# Reading an antibody interface with a Bacillales DUF2564 protein

The starting design is an antibody Fv that sits across two helices, and the loop joining them, in a DUF2564 domain-containing protein from Bacillales.

Target: MTQSDSSRQSQNPISSAQNSVENVHRAVSHALSHPTSQTLDEAQNAINKAEKSVDQATMHSDSSAVQQLAQELTEEEARLQNNQ

Starting design: VH: QVQLVQSGAEVKKPGSSVKVSCKASGYTPSRVFFEWVRQAPGQGLEWMGIIVLKYGDTDYNQRFKGRVTITADESTSTAYMELSSLRSEDTAVYYCARLSLPGYIGMRLWGQGTLVTVSS VL: DIVMTQTPLSLSVTPGQPASISCRSSQSLLYENGINALHWYLQKPGQSPQLLIYEASNRASGVPDRFSGSGSGTDFTLKISRVEAEDVGVYYCMQTLEKPLTFGQGTKLEIK

Predicted starting complex, target first:
């Protein structure tokens, strides 16, 4: 995973992972309420992005906070898959 | 049940390279990381680096700067650690350990270790 | 790098007696969420290390309750309430707050 933007708001991978998982929750909830090809694609893209962010947080430091985020992401992925 | 099985012991000459493999057998959870730790005879543990199996992203202990390369093959659930420009002080048991997400904190699953002896 | 310092480096304990091992870090291991990134491992003779305690005070699955961890910030303690013969080996503390992950020097526990 490459970080190239020197103007990035956060240098704390755990905070970035938290934000990404929150975005997944919103995107999945929106796709389940309003299922279209666009909302489903956006939810899957959010999941993929959060997966990479959680992995980066894990490589930075392993903690119960990161393990909890990984569990939440797995649950959101399952929510989206069960709607198919 | 998941096991980490490492390749066998090796005897190497100074200046050469060694590549140790670590294969996860059994059920593999959603995301897996392999970490490498070494232990010189009579000494403590030293962390070498980590790889994300799925994406291949790595991070290394800068002590090994440029001499260690960790790779992985997702299709076989196998990680590899290569140490180049070997010196006698690289004689050690090399362990792989696995971290998975979601899972428990810490290196819970360890390989059996691979003795690498560097002698002229 | 975060330096981890264990004391003592060697212990000789009569079976049934308690043992205590100290680990000190060169900087705080406390996450902003209140969790300490400090773990304890046991390496029995001829074996790979095994996790005993994670995040300062949580016993890993299958670890007997005679093992306990305590401390916060920079000072941590592993206690064994009653040492048994199978407890022999080398005990390591390890931090996971930042890379590189670093271990203490180890504390060798022997039965006398």

Binder residues carry H: or L: for the heavy or light chain, and target residues have no prefix. Numbering is sequential along each chain.

The heavy chain covers the helices. H:Phe33, H:Ile50 and H:Val52 gather around Met59, H:Arg31 pairs with Glu51 and Asp55, and CDR-H3 reaches from Thr58 to Gln71. The light chain meets the connecting stretch from Met59 to Ser64.

All structures and binding outcomes here are computer predictions, not measurements. Each round is compared with the parent sequence, the best design up to that point.

## Round 1: What does H:Leu99 to Thr do?

It is predicted to be deleterious. Leucine in CDR-H3 rests against Thr58 and Asp62, whereas the threonine variant cannot be placed reliably. A shorter, more polar side chain may fill this space poorly. Leucine stays.

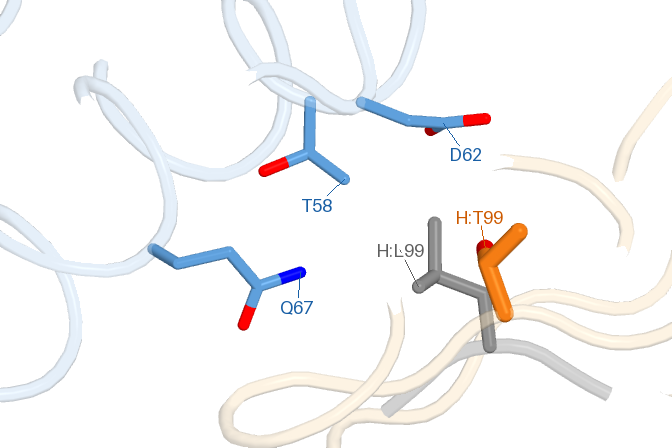
H:Leu99 to Thr beside Thr58, Asp62 and Gln67, with the old side chain gray, the new one orange and target residues blue. Here and below, any dashes link polar atoms that lie close in one sampled model; some don't hold up in repeat predictions, and the text doesn't count them.

## Round 2: How does H:Tyr55 to Glu fare?

Predicted affinity is about the same, so the parent sequence stands. This CDR-H2 position trades a hydrogen bond to Glu51 for a negative charge near Asp55, and H:Leu99 loses contact with Asp62. Both changes look unfavorable, so the contacts do not explain the tolerance.

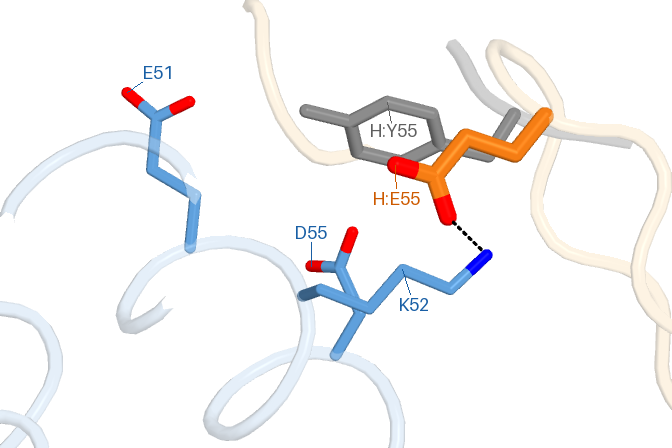
H:Tyr55 to Glu near Glu51, Lys52 and Asp55.

## Round 3: What follows from L:Tyr31 to Asp?

Predicted affinity is higher, and the mutation is carried forward. Tyrosine in CDR-L1 hydrogen-bonds to Ser61 and lies against Ser63. Aspartate keeps the Ser63 contact while bonding to Ser64 and to the backbone of Ser64 and Ala65. These residues begin a helix, where exposed amide groups probably suit a carboxylate. New contacts also form elsewhere, including L:Glu32 with Ile14 and L:Asn33 with Gln68.

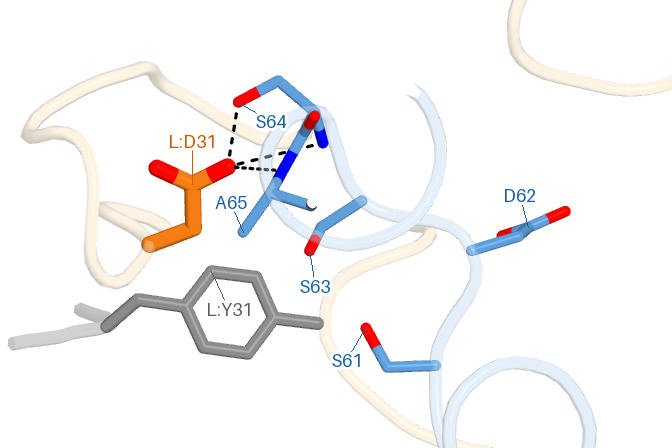
L:Tyr31 to Asp alongside target residues Ser61 through Ala65.

## Round 4: What happens with L:Asp31 to Lys?

The mutation is predicted to be strongly deleterious, and aspartate remains. Its hydrogen bonds at Ser64 and Ala65 give way to an uncertain binding mode. A long, positive side chain is plausibly a poor match for the start of a helix, which favors hydrogen-bond acceptors.

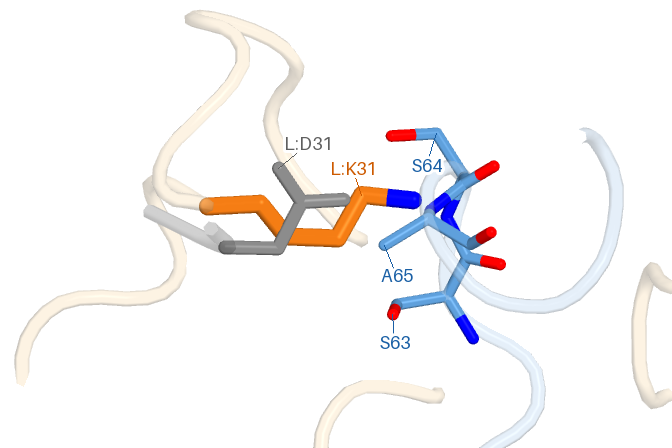
L:Asp31 to Lys, overlaid on the parent's pose, with Ser63, Ser64 and Ala65.

## Round 5: How do H:Tyr104 to Val and L:Leu101 to Tyr fare together?

Predicted affinity is much lower, and neither is kept. The original residues, in CDR-H3 and CDR-L3, only graze Gln67 and Asp62, respectively, and the variant has no dependable placement. Such light contacts do not explain the drop. Loop support may suffer, but neither mutation can be singled out.

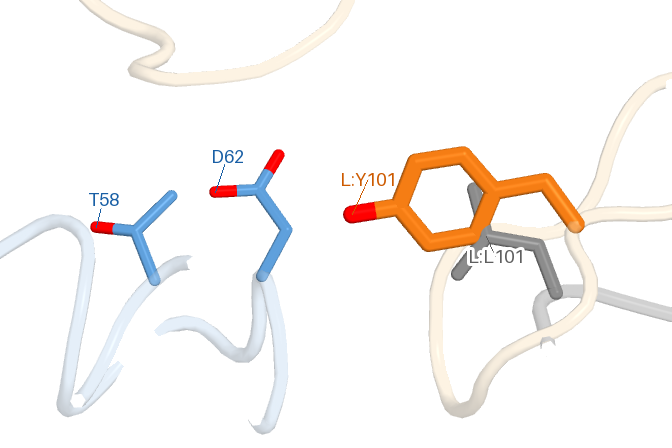
L:Leu101 to Tyr near Thr58 and Asp62.

## Round 6: Does L:Lys99 to Arg matter?

The exchange is predicted to be neutral, so lysine stays. Both residues bond from CDR-L3 to the backbone of Thr58 and His60, although arginine gives up packing against His60. Preserving the charge and these bonds may be enough.

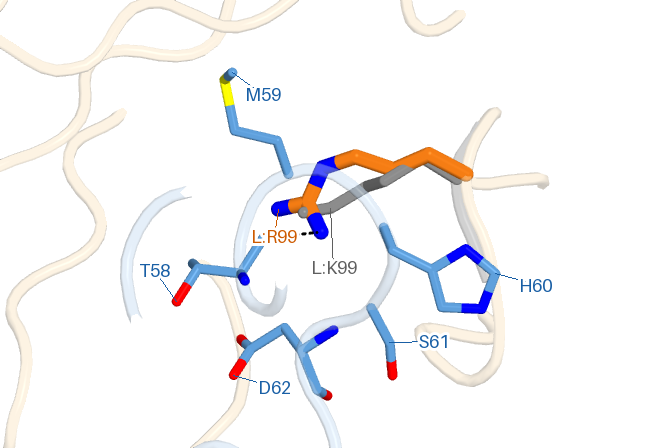
L:Lys99 to Arg beside target residues Thr58 through Asp62.

## Round 7: What is the effect of L:Asn33 to Tyr?

Predicted affinity hardly moves, and the parent sequence is retained. Asparagine in CDR-L1 touches Ala65 and bonds to Gln68, while tyrosine lies against Ser64 and Ala65. Nearby, L:Glu55 gains a bond to Ser64 and L:Asp31 loses one to Ala65. The gains and losses may cancel.

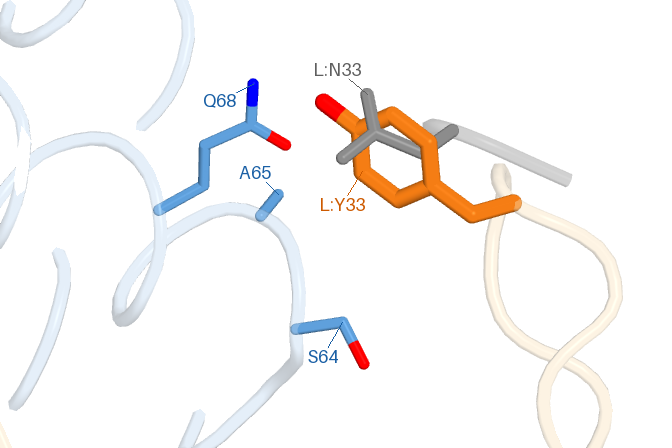
L:Asn33 to Tyr with Ser64, Ala65 and Gln68.

## Round 8: What comes of pairing H:Asp57 to Trp with H:Leu99 to Asn?

The pair is predicted to be deleterious and is dropped. In CDR-H2, tryptophan packs against Lys52, Asp55 and Gln56, where aspartate only brushes Gln56 and Met59. However, asparagine loses leucine's hold on Asp62, and H:Leu101 leaves Thr58. A cost from removing leucine would fit round 1, though the two mutations are not separated here.

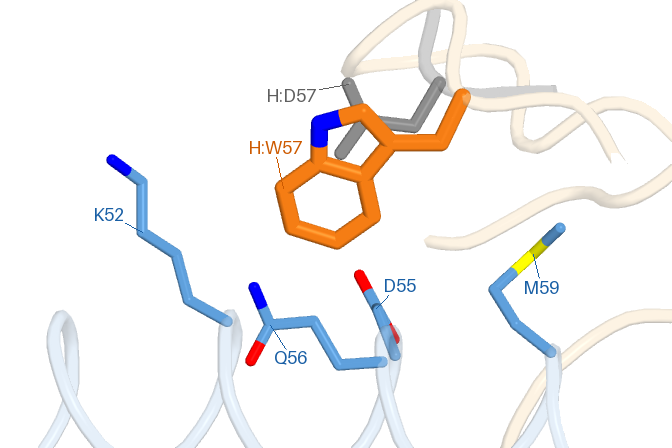
H:Asp57 to Trp with Lys52, Asp55, Gln56 and Met59.

## Round 9: How does H:Asp57 to Gln compare?

Predicted affinity is lower, so aspartate stays. Both side chains make only glancing contact with Gln56 and Met59. L:Glu32 loses contact with Ile14, but that also happens in neutral round 6, leaving the decline unexplained.

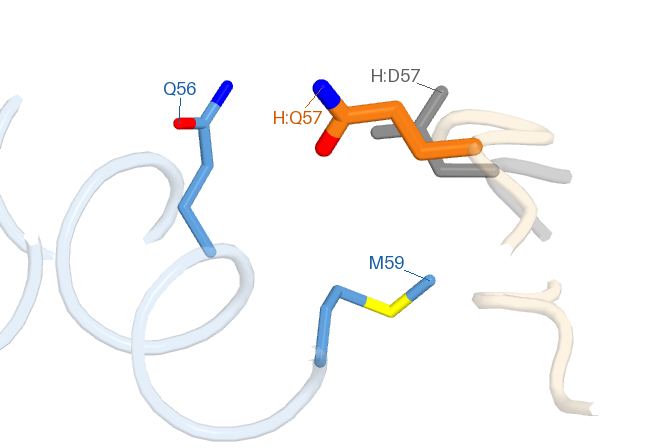
H:Asp57 to Gln near Gln56 and Met59.

## Round 10: What does H:Gly103 to Leu change?

It is predicted to be neutral and is not adopted. Either residue merely skims Gln67, suggesting that the added bulk in CDR-H3 finds little target surface to cover or collide with.

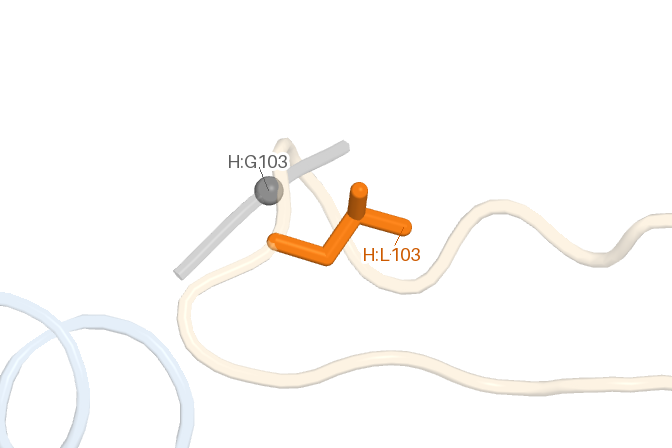
H:Gly103 to Leu, with no target residue close enough to be drawn.

## Round 11: What is predicted for H:Phe33 to Lys?

Predicted affinity is far lower, and phenylalanine is retained. Its ring in CDR-H1 lies over Asp55 and Thr58, while the lysine variant has no reliable docking arrangement. Broad packing seems to matter more here than offering Asp55 an opposite charge.

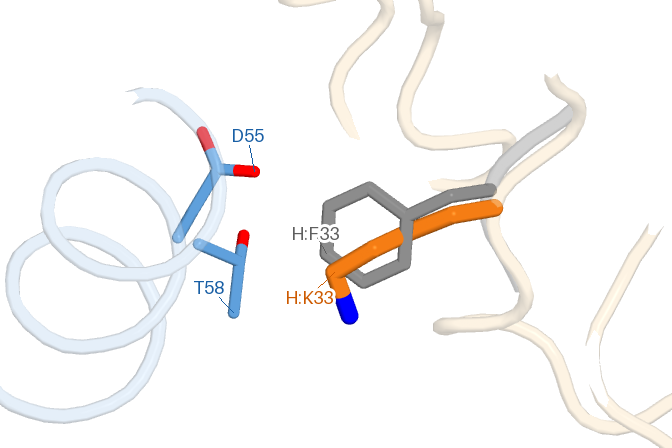
H:Phe33 to Lys beside Asp55 and Thr58.

## Round 12: How does L:Thr96 to Asn fare?

This mutation is predicted to be strongly beneficial and joins the parent sequence. Threonine in CDR-L3 packs against Asp62 and shares a backbone hydrogen bond with it. Asparagine keeps both, adding bonds to Asp62's side chain and backbone, and one from its own backbone to Ser61. Its longer reach and amide group probably fit this loop better. Elsewhere, H:Arg31 swaps a salt bridge from Asp55 to Glu77, and L:Asp31 shifts a bond from Ser64 to Ser63.

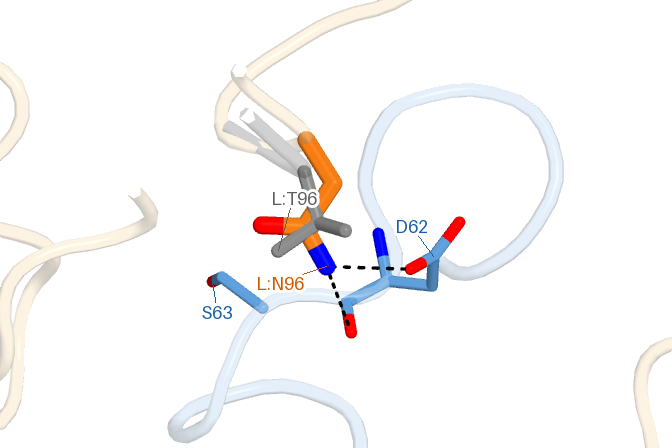
L:Thr96 to Asn beside Asp62 and Ser63.

## Round 13: What does H:Tyr55 to Glu do in this parent sequence?

It is again predicted to be neutral, and tyrosine stays. Glutamate gives up the Glu51 bond and Lys52 packing and sits near the like-charged Asp55. H:Arg31 regains its salt bridge to Asp55, which might compensate, although round 2 suggests the position is simply tolerant.

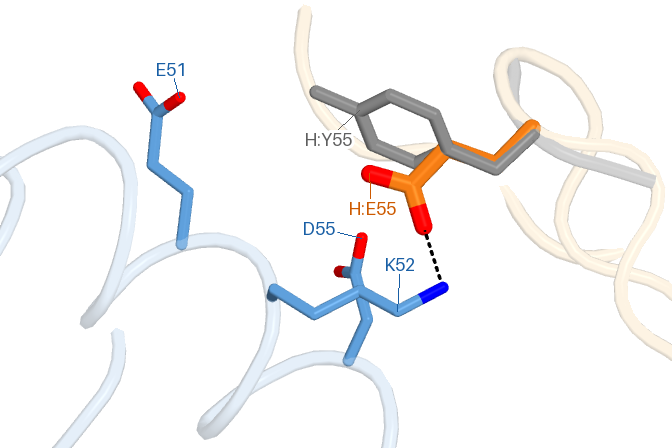
H:Tyr55 to Glu with Glu51, Lys52 and Asp55.

## Round 14: What results from H:Val52 to Ser plus H:Ile105 to Val?

Predicted affinity is higher, and both are carried forward. In CDR-H2, serine replaces packing against Asp55 and Met59 with a hydrogen bond to Asp55. In CDR-H3, valine settles against Ser63 and Gln67, where isoleucine has no consistent contact in this parent. H:Phe33 also gains contact with Met59. Either the new bond or the closer fit could be responsible, as neither mutation is tested alone.

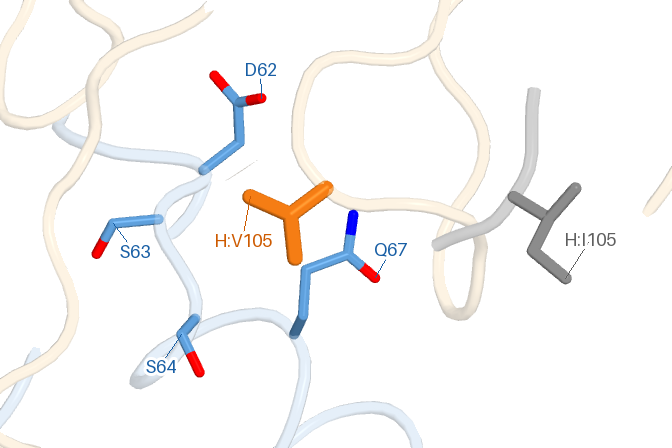
H:Ile105 to Val, with the old binder overlaid on the new pose, near Asp62, Ser63, Ser64 and Gln67.

## Round 15: How do H:Leu99 to Ser and H:Pro102 to Asn combine?

Together they are predicted to be strongly deleterious, and both are set aside. Serine loses leucine's contact with Asp62. Asparagine bonds to Thr74 in place of proline's packing against Ala70 and Gln71. H:Leu101 also leaves Val66 and Gln67, and H:Gly103 loses its Gln67 bond, suggesting that the pair loosens CDR-H3 broadly.

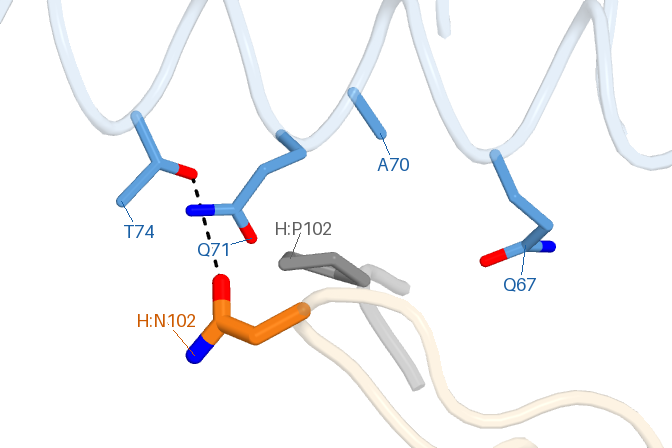
H:Pro102 to Asn with Gln67, Ala70, Gln71 and Thr74.

## Round 16: What happens with H:Ile50 to Tyr?

Predicted affinity is much lower, so isoleucine remains. It presses against Met59 from CDR-H2, whereas the tyrosine variant cannot be positioned with confidence. The larger ring may crowd this site.

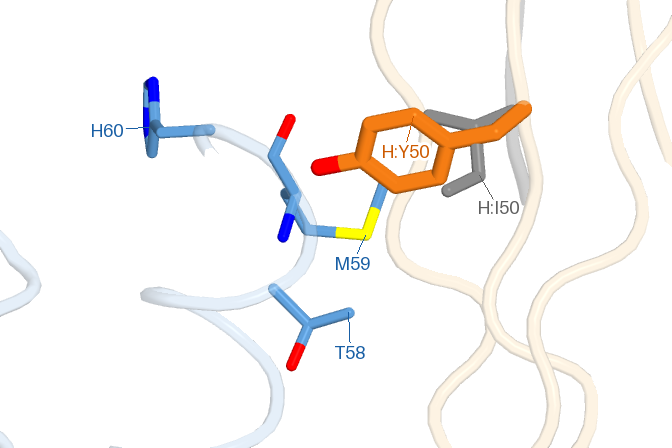
H:Ile50 to Tyr, overlaid on the parent's pose, with Thr58, Met59 and His60.

## The overall result

The best design is the one from round 14, combining L:Tyr31 to Asp, L:Thr96 to Asn, H:Val52 to Ser and H:Ile105 to Val. Its predicted affinity is far higher than the starting design's, and its interface is modelled with confidence.

Final design: VH: QVQLVQSGAEVKKPGSSVKVSCKASGYTPSRVFFEWVRQAPGQGLEWMGIISLKYGDTDYNQRFKGRVTITADESTSTAYMELSSLRSEDTAVYYCARLSLPGYVGMRLWGQGTLVTVSS VL: DIVMTQTPLSLSVTPGQPASISCRSSQSLLDENGINALHWYLQKPGQSPQLLIYEASNRASGVPDRFSGSGSGTDFTLKISRVEAEDVGVYYCMQNLEKPLTFGQGTKLEIK

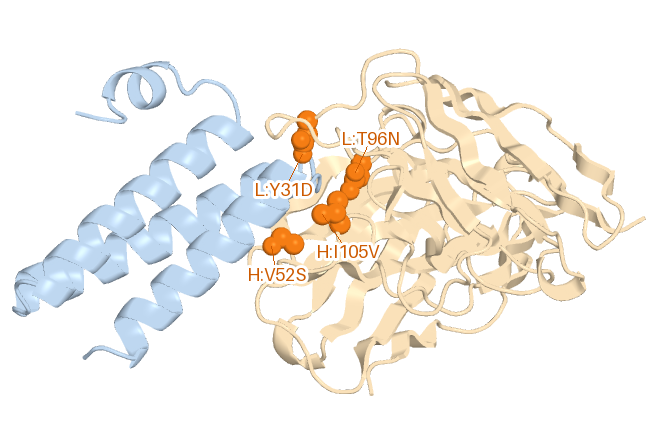
The final complex, with the target pale blue, the binder pale orange and side chains that differ from the start as orange spheres.

## What this target wants from a binder

The predictions favor compact hydrogen-bonding side chains along Ser61 to Ala65: an acidic L:Asp31 at the start of the helix and an amide, L:Asn96, against Asp62. Around Thr58, Met59 and Asp62, they favor nonpolar packing from the aromatic H:Phe33 and the aliphatic H:Ile50 and H:Leu99. H:Leu101 and H:Pro102 extend that packing onto the next helix, and the small H:Ser52 and H:Val105 are favored as a pair.

The predictions argue against lysine at L:31 or H:33, tyrosine at H:50, glutamine at H:57 and small polar residues at H:99, where only threonine is tested alone. They also disfavor combining valine at H:104 with tyrosine at L:101, so a lightly contacting position is not necessarily free to change. The mutations tried at H:55, H:103, L:33 and L:99 make little predicted difference.